# Side-chain edits to a minibinder against an anti-sigma factor antagonist

Target, anti-sigma factor antagonist: MDRGERNAEPGRVVLRPAGEIDMATAGEFEATLTEALHRPGVREVVVDLAAVRFLDSSGVRVLVHGVSVGRERDVTLRVTDPQPGVARVLRITGVNTLLGFADSDSDSDAGRPVARGWRGLD

Starting binder: SLSKEDKKNFKDYKEAVKKAPDKEANYKADAKFLEVLENVEGEEAQKELQKLFLEFLEEAYKRQ

Backbone model:
């Protein structure tokens, strides 16, 4: 059993859905995502979209709900490696901005300590 | 800062999804509105419409 749970790092869960995320499959995706977000000790859930060929508004809805659950539970939800068509859906719907923790790997610190350490406030 | 046309397109989308008799009609409404979102003129207008759309999806989830 130990071989199956060594994802990337402690407190991080990686989910790898595959195929199409639509009305027929969104329920299973939601169940898996929600379970991961509620798992004790989890700080970050990453949805690896590399094997997802199609994602519609049902999939976007699941991601939006997942962000809300993660915020309530202080768990970061990220997506990674979307195929071009799925990446376009995420960009056009704006859901990637709700997942802003994922797109701020170089910027998350840029908005915080500068304000506190600002010379004008000394 | 949404135009009247963008407001109407979103209203039409919400009505189409609420009245959709099956998943095929729902998919068609989704595809049409994704094109509306992609073609919104103005970054602020696009962000506003995206926000309304995502809020609508979250509200629909709570009603199921």
């Amino acid at each position: 059993m130990d071989r199956g749970e060594r994802n990337a790092e402690p407190g991080r869960v990686v989910l790898r859905p595959a195929g199409e995320i639509d009305m027929a499959t969104a329920g299973e995706f939601e169940a898996t995502l929600t379970e991961a977000l509620h798992r004790p000790g989890v700080r970050e859930v990453v949805v690896d979209l590399a094997a997802v060929r199609f994602l519609d508004s049902s999939g976007v809805r699941v991601l939006v709900h997942g962000v809300s659950v993660g915020r309530e539970r202080d768990v970061t939800l990220r997506v990674t490696d979307p195929q071009p068509g799925v990446a376009r859906v995420l960009r056009i719907t704006g859901v990637n901005t709700l997942l802003g923790f994922a797109d701020s790997d170089s910027d998350s610190d840029a908005g915080r300590p500068v304000a506190r350490g600002w010379r004008g406030l000394d | 800062s949404l135009s009247k046309e963008d407001k109407k397109n979103f209203k039409d989308y919400k009505e189409a999804v609420k009245k959709a008799p099956d998943k095929e009609a729902n998919y068609k409404a989704d595809a049409k509105f994704l094109e509306v979102l992609e073609n919104v003129e103005g970054e602020e207008a696009q962000k506003e419409l995206q926000k309304l759309f995502l809020e609508f999806l979250e509200e629909a989830y709570k009603r199921q």

All structures and outcomes described here are computed predictions of the interface, and none comes from an experiment.

## Variant 1: E58→Y + A60→L + K62→P

In the starting design, which is the first reference, binder E58 lies against target V64 and hydrogen-bonds to S68. Binder loop residues A60 and K62 make no lasting contact.

The variant ranks far better and becomes the reference. Y58 rests on target V64 and S68, L60 grazes target R61, and P62 stays free. The binder shifts, pairing its D30 with target R61. The aromatic ring may cover the target helix better, and proline may stiffen the tail, but their contributions cannot be separated.

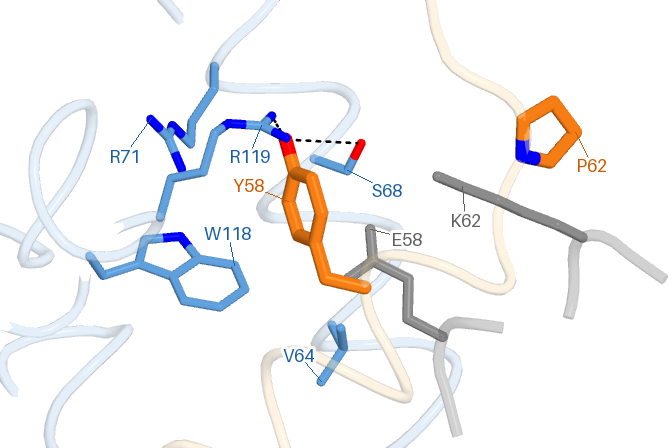
E58→Y + K62→P near target V64, S68 and W118, with old side chains gray, new ones orange and target residues blue. Here and below, any dashes link polar atoms that lie close in one sampled model; the discussion ignores those that don't recur across predictions.

## Variant 2: N26→V + D30→E + L54→D

On binder helix 2, N26 touches target R61, while D30 bonds to target S57 and R61. L54, on helix 3, sits against target G94, V95 and L98.

Predicted binding is far weaker, and no reliable placement emerges. Putting a carboxylate on a hydrophobic patch is a plausible cause, although the helix 2 edits may contribute.

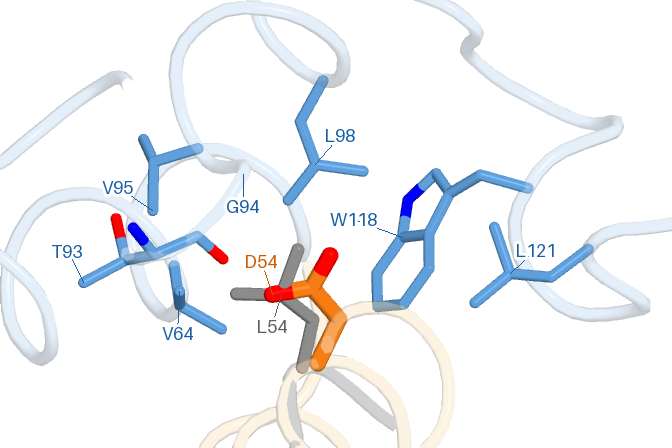
L54→D overlaid on the reference pose, near target G94, V95 and L98.

## Variant 3: Y13→F + V17→L + R63→K

Binder Y13 and V17, on helix 1, only brush target R61, and R63 in the tail just reaches target E72.

This combination ranks worse. F13 and K63 have no stable partner, and L17 skims target S57. The binder moves, so that its D30 leaves target R61 and approaches the like-charged target D56. These contacts alone do not establish a cause.

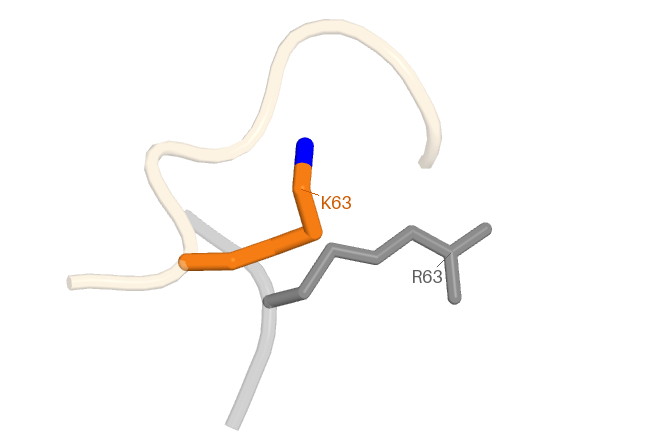
R63→K with the old binder overlaid on the new pose and no target residue near enough to draw.

## Variant 4: F53→L

Binder F53, on helix 3, lies against target T93.

The edit is predicted to be damaging. L53 still meets target T93, and binder L54 gains target W118, so the contacts do not explain the loss. A broad, flat ring may fill this space better than a branched chain.

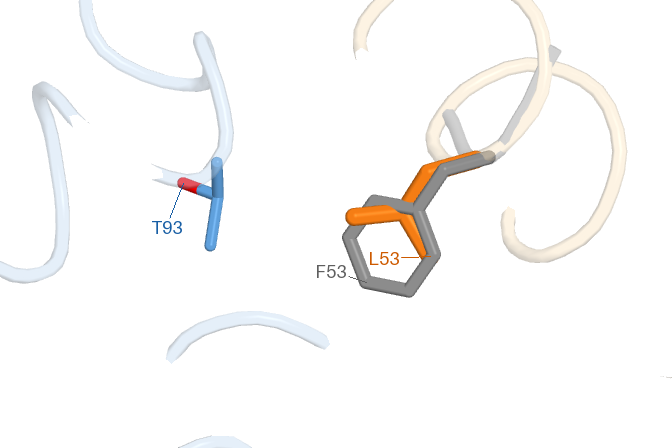
F53→L beside target T93.

## Variant 5: V17→Q

Binder V17 makes only glancing contact with target R61.

Predicted binding is essentially unchanged, and the reference is kept. Q17 hydrogen-bonds to target S57. In a shifted pose, binder K23 gains a salt bridge to target D22 while binder D30 loses its bridge to target R61, changes that may offset each other.

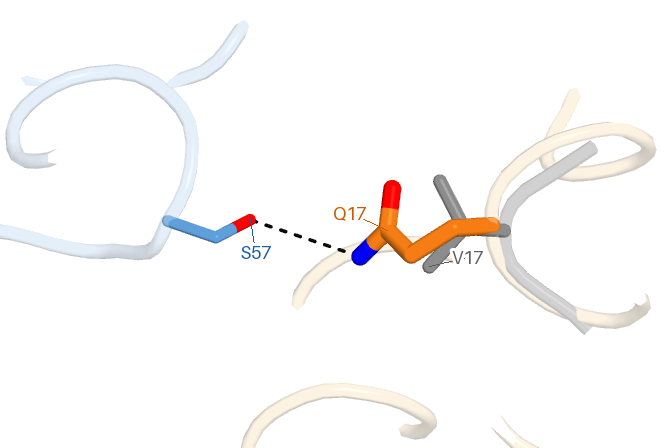
V17→Q beside target S57, with the old binder overlaid on the new pose.

## Variant 6: R63→Q

Binder R63 sits at the edge of the interface, just reaching target E72.

The edit is predicted to be tolerated, but is not carried forward. Q63 lightly touches target S68 and E72, and in this pose the positive charge appears dispensable.

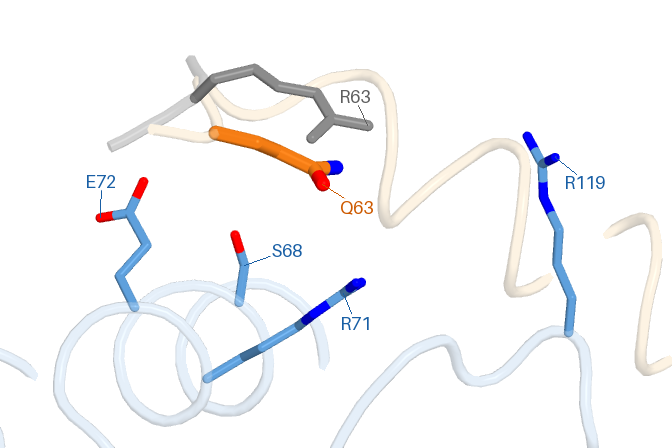
R63→Q near target S68, R71, E72 and R119.

## Variant 7: Y27→R + K51→E + Y58→E

Binder Y27 contacts target M23 and S58, binder K51 has no regular partner, and binder Y58 covers target V64 and S68.

Predicted binding is reduced. The pose shifts, with R27 meeting target F54 and forming a salt bridge to target E20. E58 pairs with target R61, and E51 stays free. The new ion pairs apparently do not repay the loss of aromatic surface.

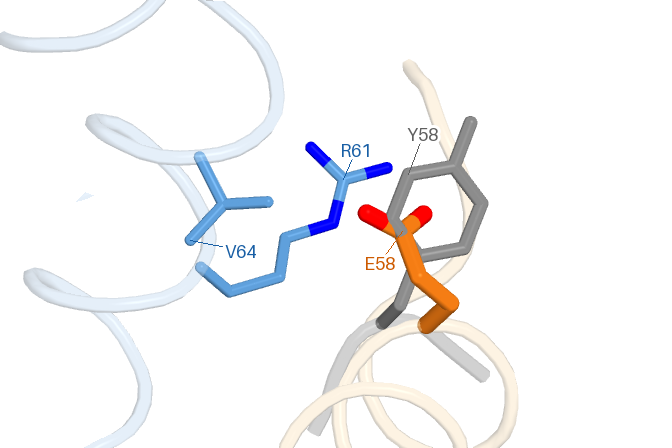
Y58→E near target R61 and V64, with the old binder overlaid on the new pose.

## Variant 8: Y13→N + L54→A + Q64→T

Binder Y13 grazes target R61, and binder L54 occupies the patch formed by target G94, V95 and L98. The binder's terminal Q64 makes a backbone hydrogen bond with target E72.

The variant ranks worse. N13 and T64 disengage as the binder moves, and A54 contacts target W118 instead of the patch. Alanine is probably too short to fill the site, though the other edits may share the cost.

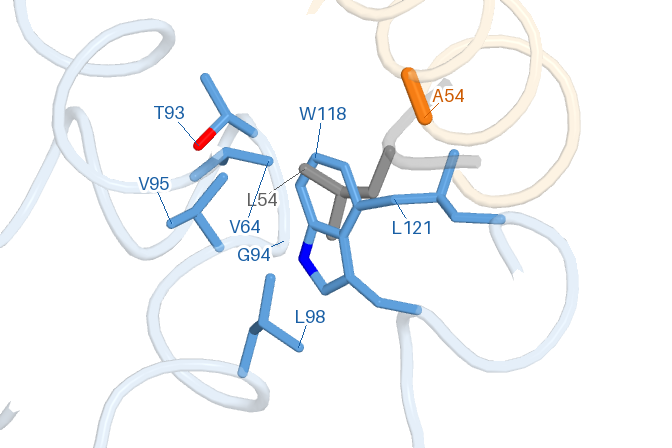
L54→A near target G94, V95, L98 and W118.

## Variant 9: Y61→P

Binder Y61, in the tail, leans on target R61 and H65 and hydrogen-bonds to that arginine's backbone.

Predicted binding is stronger, and this variant becomes the reference. P61 itself scarcely reaches target R61, but the binder resettles. Its Y13, K23 and N26 now engage target S57, D22 and M23, respectively, while its D30 gives up the bridge to target R61. Proline restricts the backbone and may help indirectly by redirecting the tail.

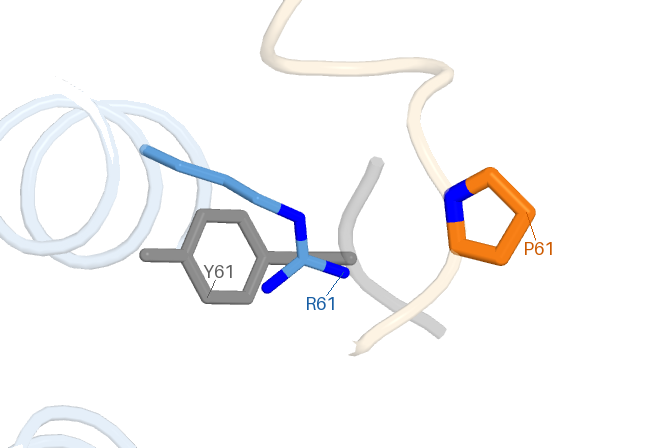
Y61→P beside target R61, with the old binder overlaid on the new pose.

## Variant 10: D12→K + L60→A + P61→Y

Binder D12 has no lasting contact. Binder L60 makes a backbone hydrogen bond with target R61, which P61 also brushes.

The set is predicted to be highly damaging. Y61 lies on target R61, K12 and A60 are unengaged, and backbone bonds from binder L57 and Y58 to target R61 and H65 disappear. Removing the proline probably disturbs the end of helix 3, and the accompanying edits may deepen the loss.

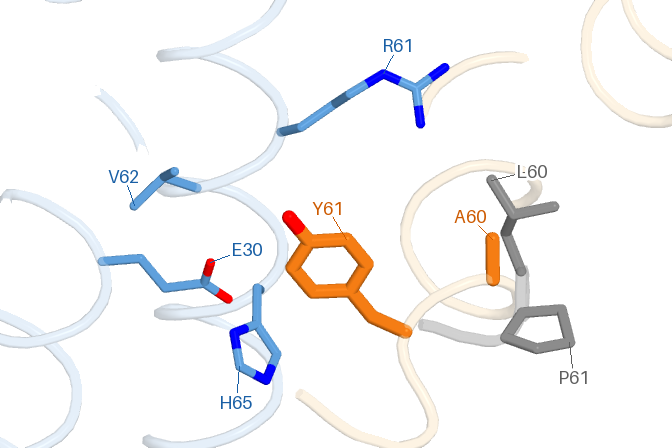
P61→Y + L60→A near target E30, R61 and H65, with the old binder overlaid on the new pose.

## Variant 11: Y58→S + L60→Y + Q64→G

Binder Y58 spans target V64, H65 and S68, with hydrogen bonds to the histidine and serine. Binder L60 has its backbone bond with target R61, and binder Q64 skims target M23.

Predicted binding is greatly reduced. S58 hardly reaches target V64 and S68, Y60 keeps the backbone bond, and G64 is free. Binder L54 and E55 also lose target W118. Loss of the ring at position 58 is a likely cause, though it is not isolated.

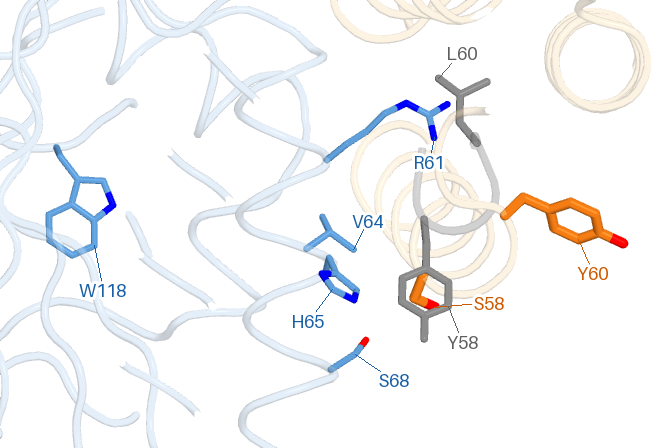
Y58→S + L60→Y near target R61, V64, H65 and S68.

## Variant 12: R63→E

In the current reference, binder R63 lies along target M23 and hydrogen-bonds to target S58.

This single edit ranks far worse. E63 loses those contacts and only grazes target R61. Glutamate is shorter, cannot donate a side-chain hydrogen bond, and may be repelled by target D22 and D56. Glutamine is tolerated in variant 6, but there position 63 is still peripheral.

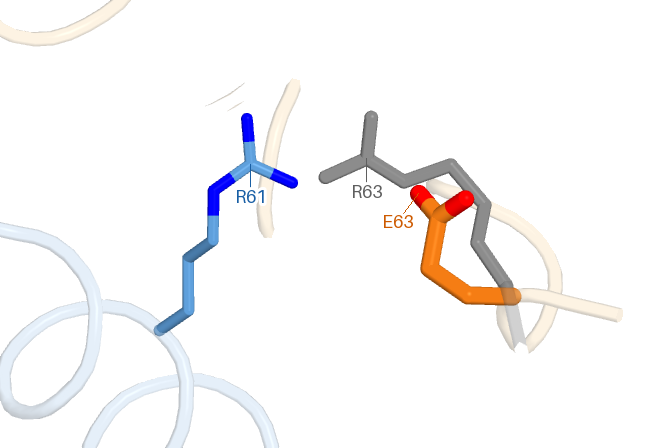
R63→E near target R61, with the old binder overlaid on the new pose.

## Variant 13: Y27→R + Q50→F + Y58→E

Binder Y27 hydrogen-bonds to target D22 and touches target F54. Binder Q50 bonds to the backbone of target I92 beside T93 and G94, while binder Y58 covers target V64, H65 and S68.

Predicted binding is much weaker, and the binder's position is too uncertain to assign contacts. Phenylalanine cannot replace glutamine's hydrogen bond, which may compound the exchange of tyrosines for charged residues.

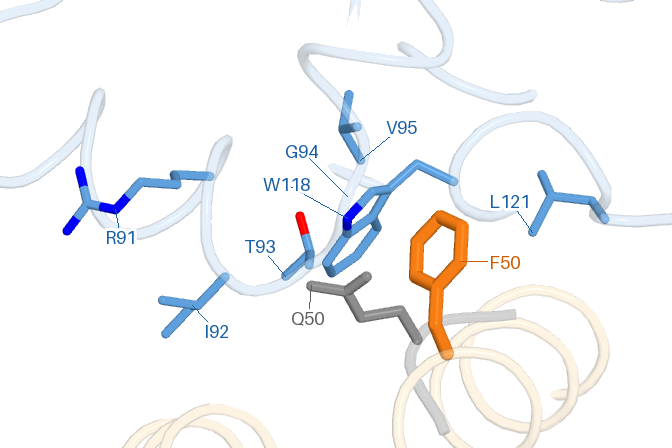
Q50→F near target R91, I92, T93 and G94.

## Variant 14: Y13→G + L54→V + Q64→R

Binder Y13 hydrogen-bonds to target S57, binder L54 nestles against target V95 and W118, and binder Q64 brushes target M23.

The result ranks far worse. G13 and R64 find no partner, and V54 only skims target V64, T93 and V95. Binder N26 loses its bonds to target D56 and S57. Valine's shorter reach may matter, as may the weak helix propensity of glycine.

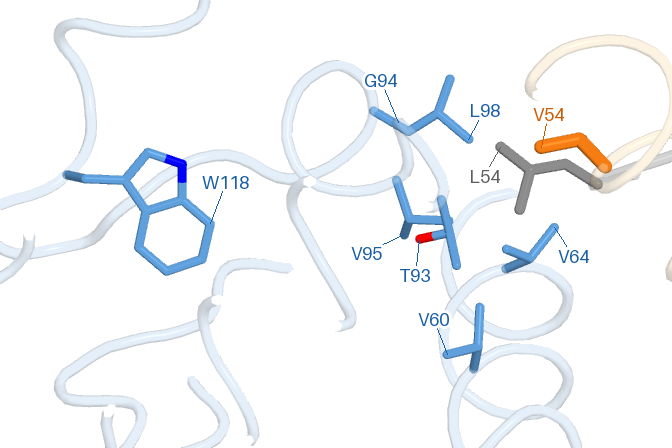
L54→V near target V64, T93, V95 and W118.

## Variant 15: K51→Y + L57→W + P62→D

Binder K51 is unengaged, binder L57 fits against target S57, V60 and R61, and binder P62 just reaches that arginine.

Together the edits are predicted to be strongly damaging. Y51 picks up target P113, W57 keeps the leucine's neighbors, and D62 is free. The pose shifts, separating binder Y13 from target S57 and binder L54 from target W118. Tryptophan may be too bulky here, and losing the proline may loosen the tail.

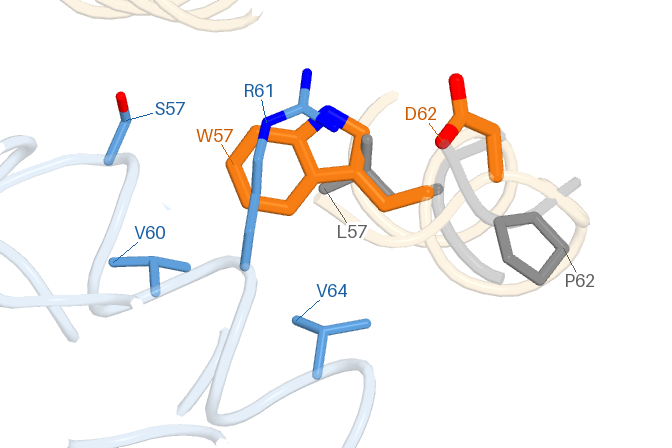
L57→W + P62→D near target S57, V60 and R61, with the old binder overlaid on the new pose.

## Variant 16: F53→Y

The ring of binder F53 rests on target T93.

The variant ranks about level with the reference, which is retained. Y53 keeps that contact, although binder Y13 loses its bond to target S57. Taken with the leucine in variant 4, this suggests that the ring matters and an added hydroxyl makes little difference.

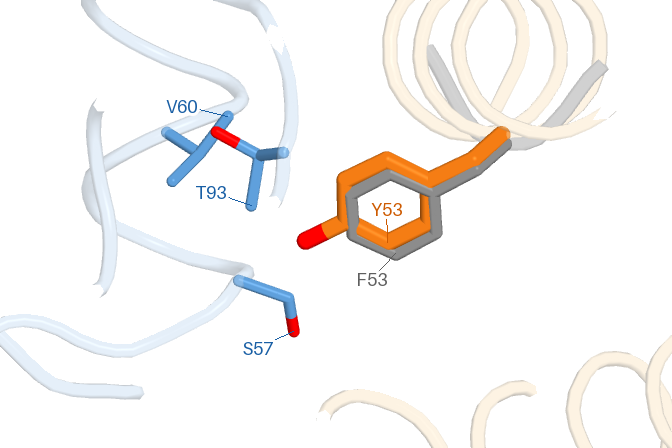
F53→Y near target S57, V60 and T93.

## Variant 17: Y13→H + A20→M + N26→Y

Binder Y13 bonds to target S57, and binder loop residue A20 grazes target M23. Binder N26 touches the same methionine and hydrogen-bonds to target D56 and S57.

Predicted binding is weaker. H13 disengages and M20 stays marginal. Y26 retains target M23 but bonds to the backbone of target S58, while binder R63 loses its bond to that serine. The compact asparagine may suit this polar cluster better, though the effect is not isolated.

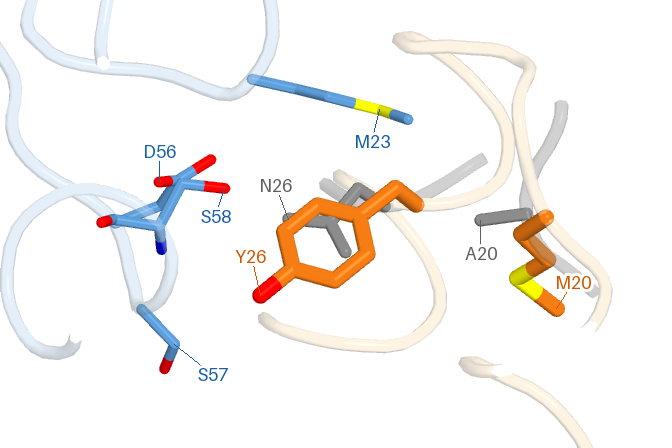
N26→Y + A20→M near target M23, D56, S57 and S58.

## Variant 18: K23→M + E38→P + P62→A

On helix 2, binder K23 forms a salt bridge with target D22, while binder E38 pairs with target R88 and touches I92. Binder P62 lightly contacts target R61.

Predicted binding is sharply reduced. M23 and A62 lack stable partners, P38 retains only target I92, and the binder shifts. The lost salt bridges and a proline within a helix are both plausible causes.

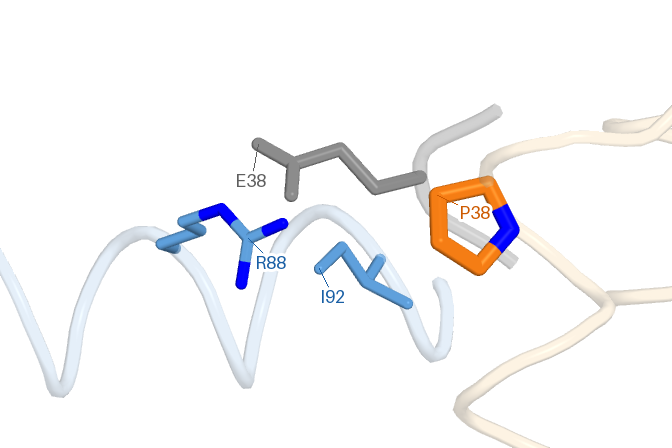
E38→P beside target R88 and I92.

## Final design

The best design is variant 9, which carries E58→Y + A60→L + Y61→P + K62→P and ranks far better than the start, with a confidently predicted interface.

Final binder: SLSKEDKKNFKDYKEAVKKAPDKEANYKADAKFLEVLENVEGEEAQKELQKLFLEFLYELPPRQ

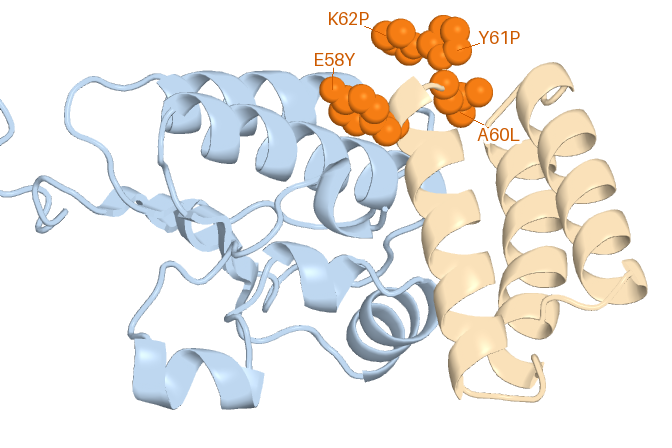
The final complex, with the target pale blue, the binder pale orange and side chains that differ from the start as orange spheres.

## What the target wants from a binder

The predictions favor a largely hydrophobic face on binder helix 3. It has an aromatic ring at 53 against target T93, leucine at 54 against target V95 and W118, leucine at 57 beside target V60, and tyrosine at 58 across target V64, H65 and S68. Binder Q50 adds a hydrogen bond to the target backbone.

On helix 2 they favor complementary polar groups: lysine at 23 and tyrosine at 27 for target D22, asparagine at 26 for target D56 and S57, and glutamate at 38 for target R88. In the tail, they favor proline at 61 and, in the resulting pose, arginine at 63 reaching target M23 and S58.

Single edits argue against leucine at 53 and glutamate at 63. Combined edits argue, less directly, against small or charged residues at 54 and 58, extra bulk at 57, and proline within helix 2.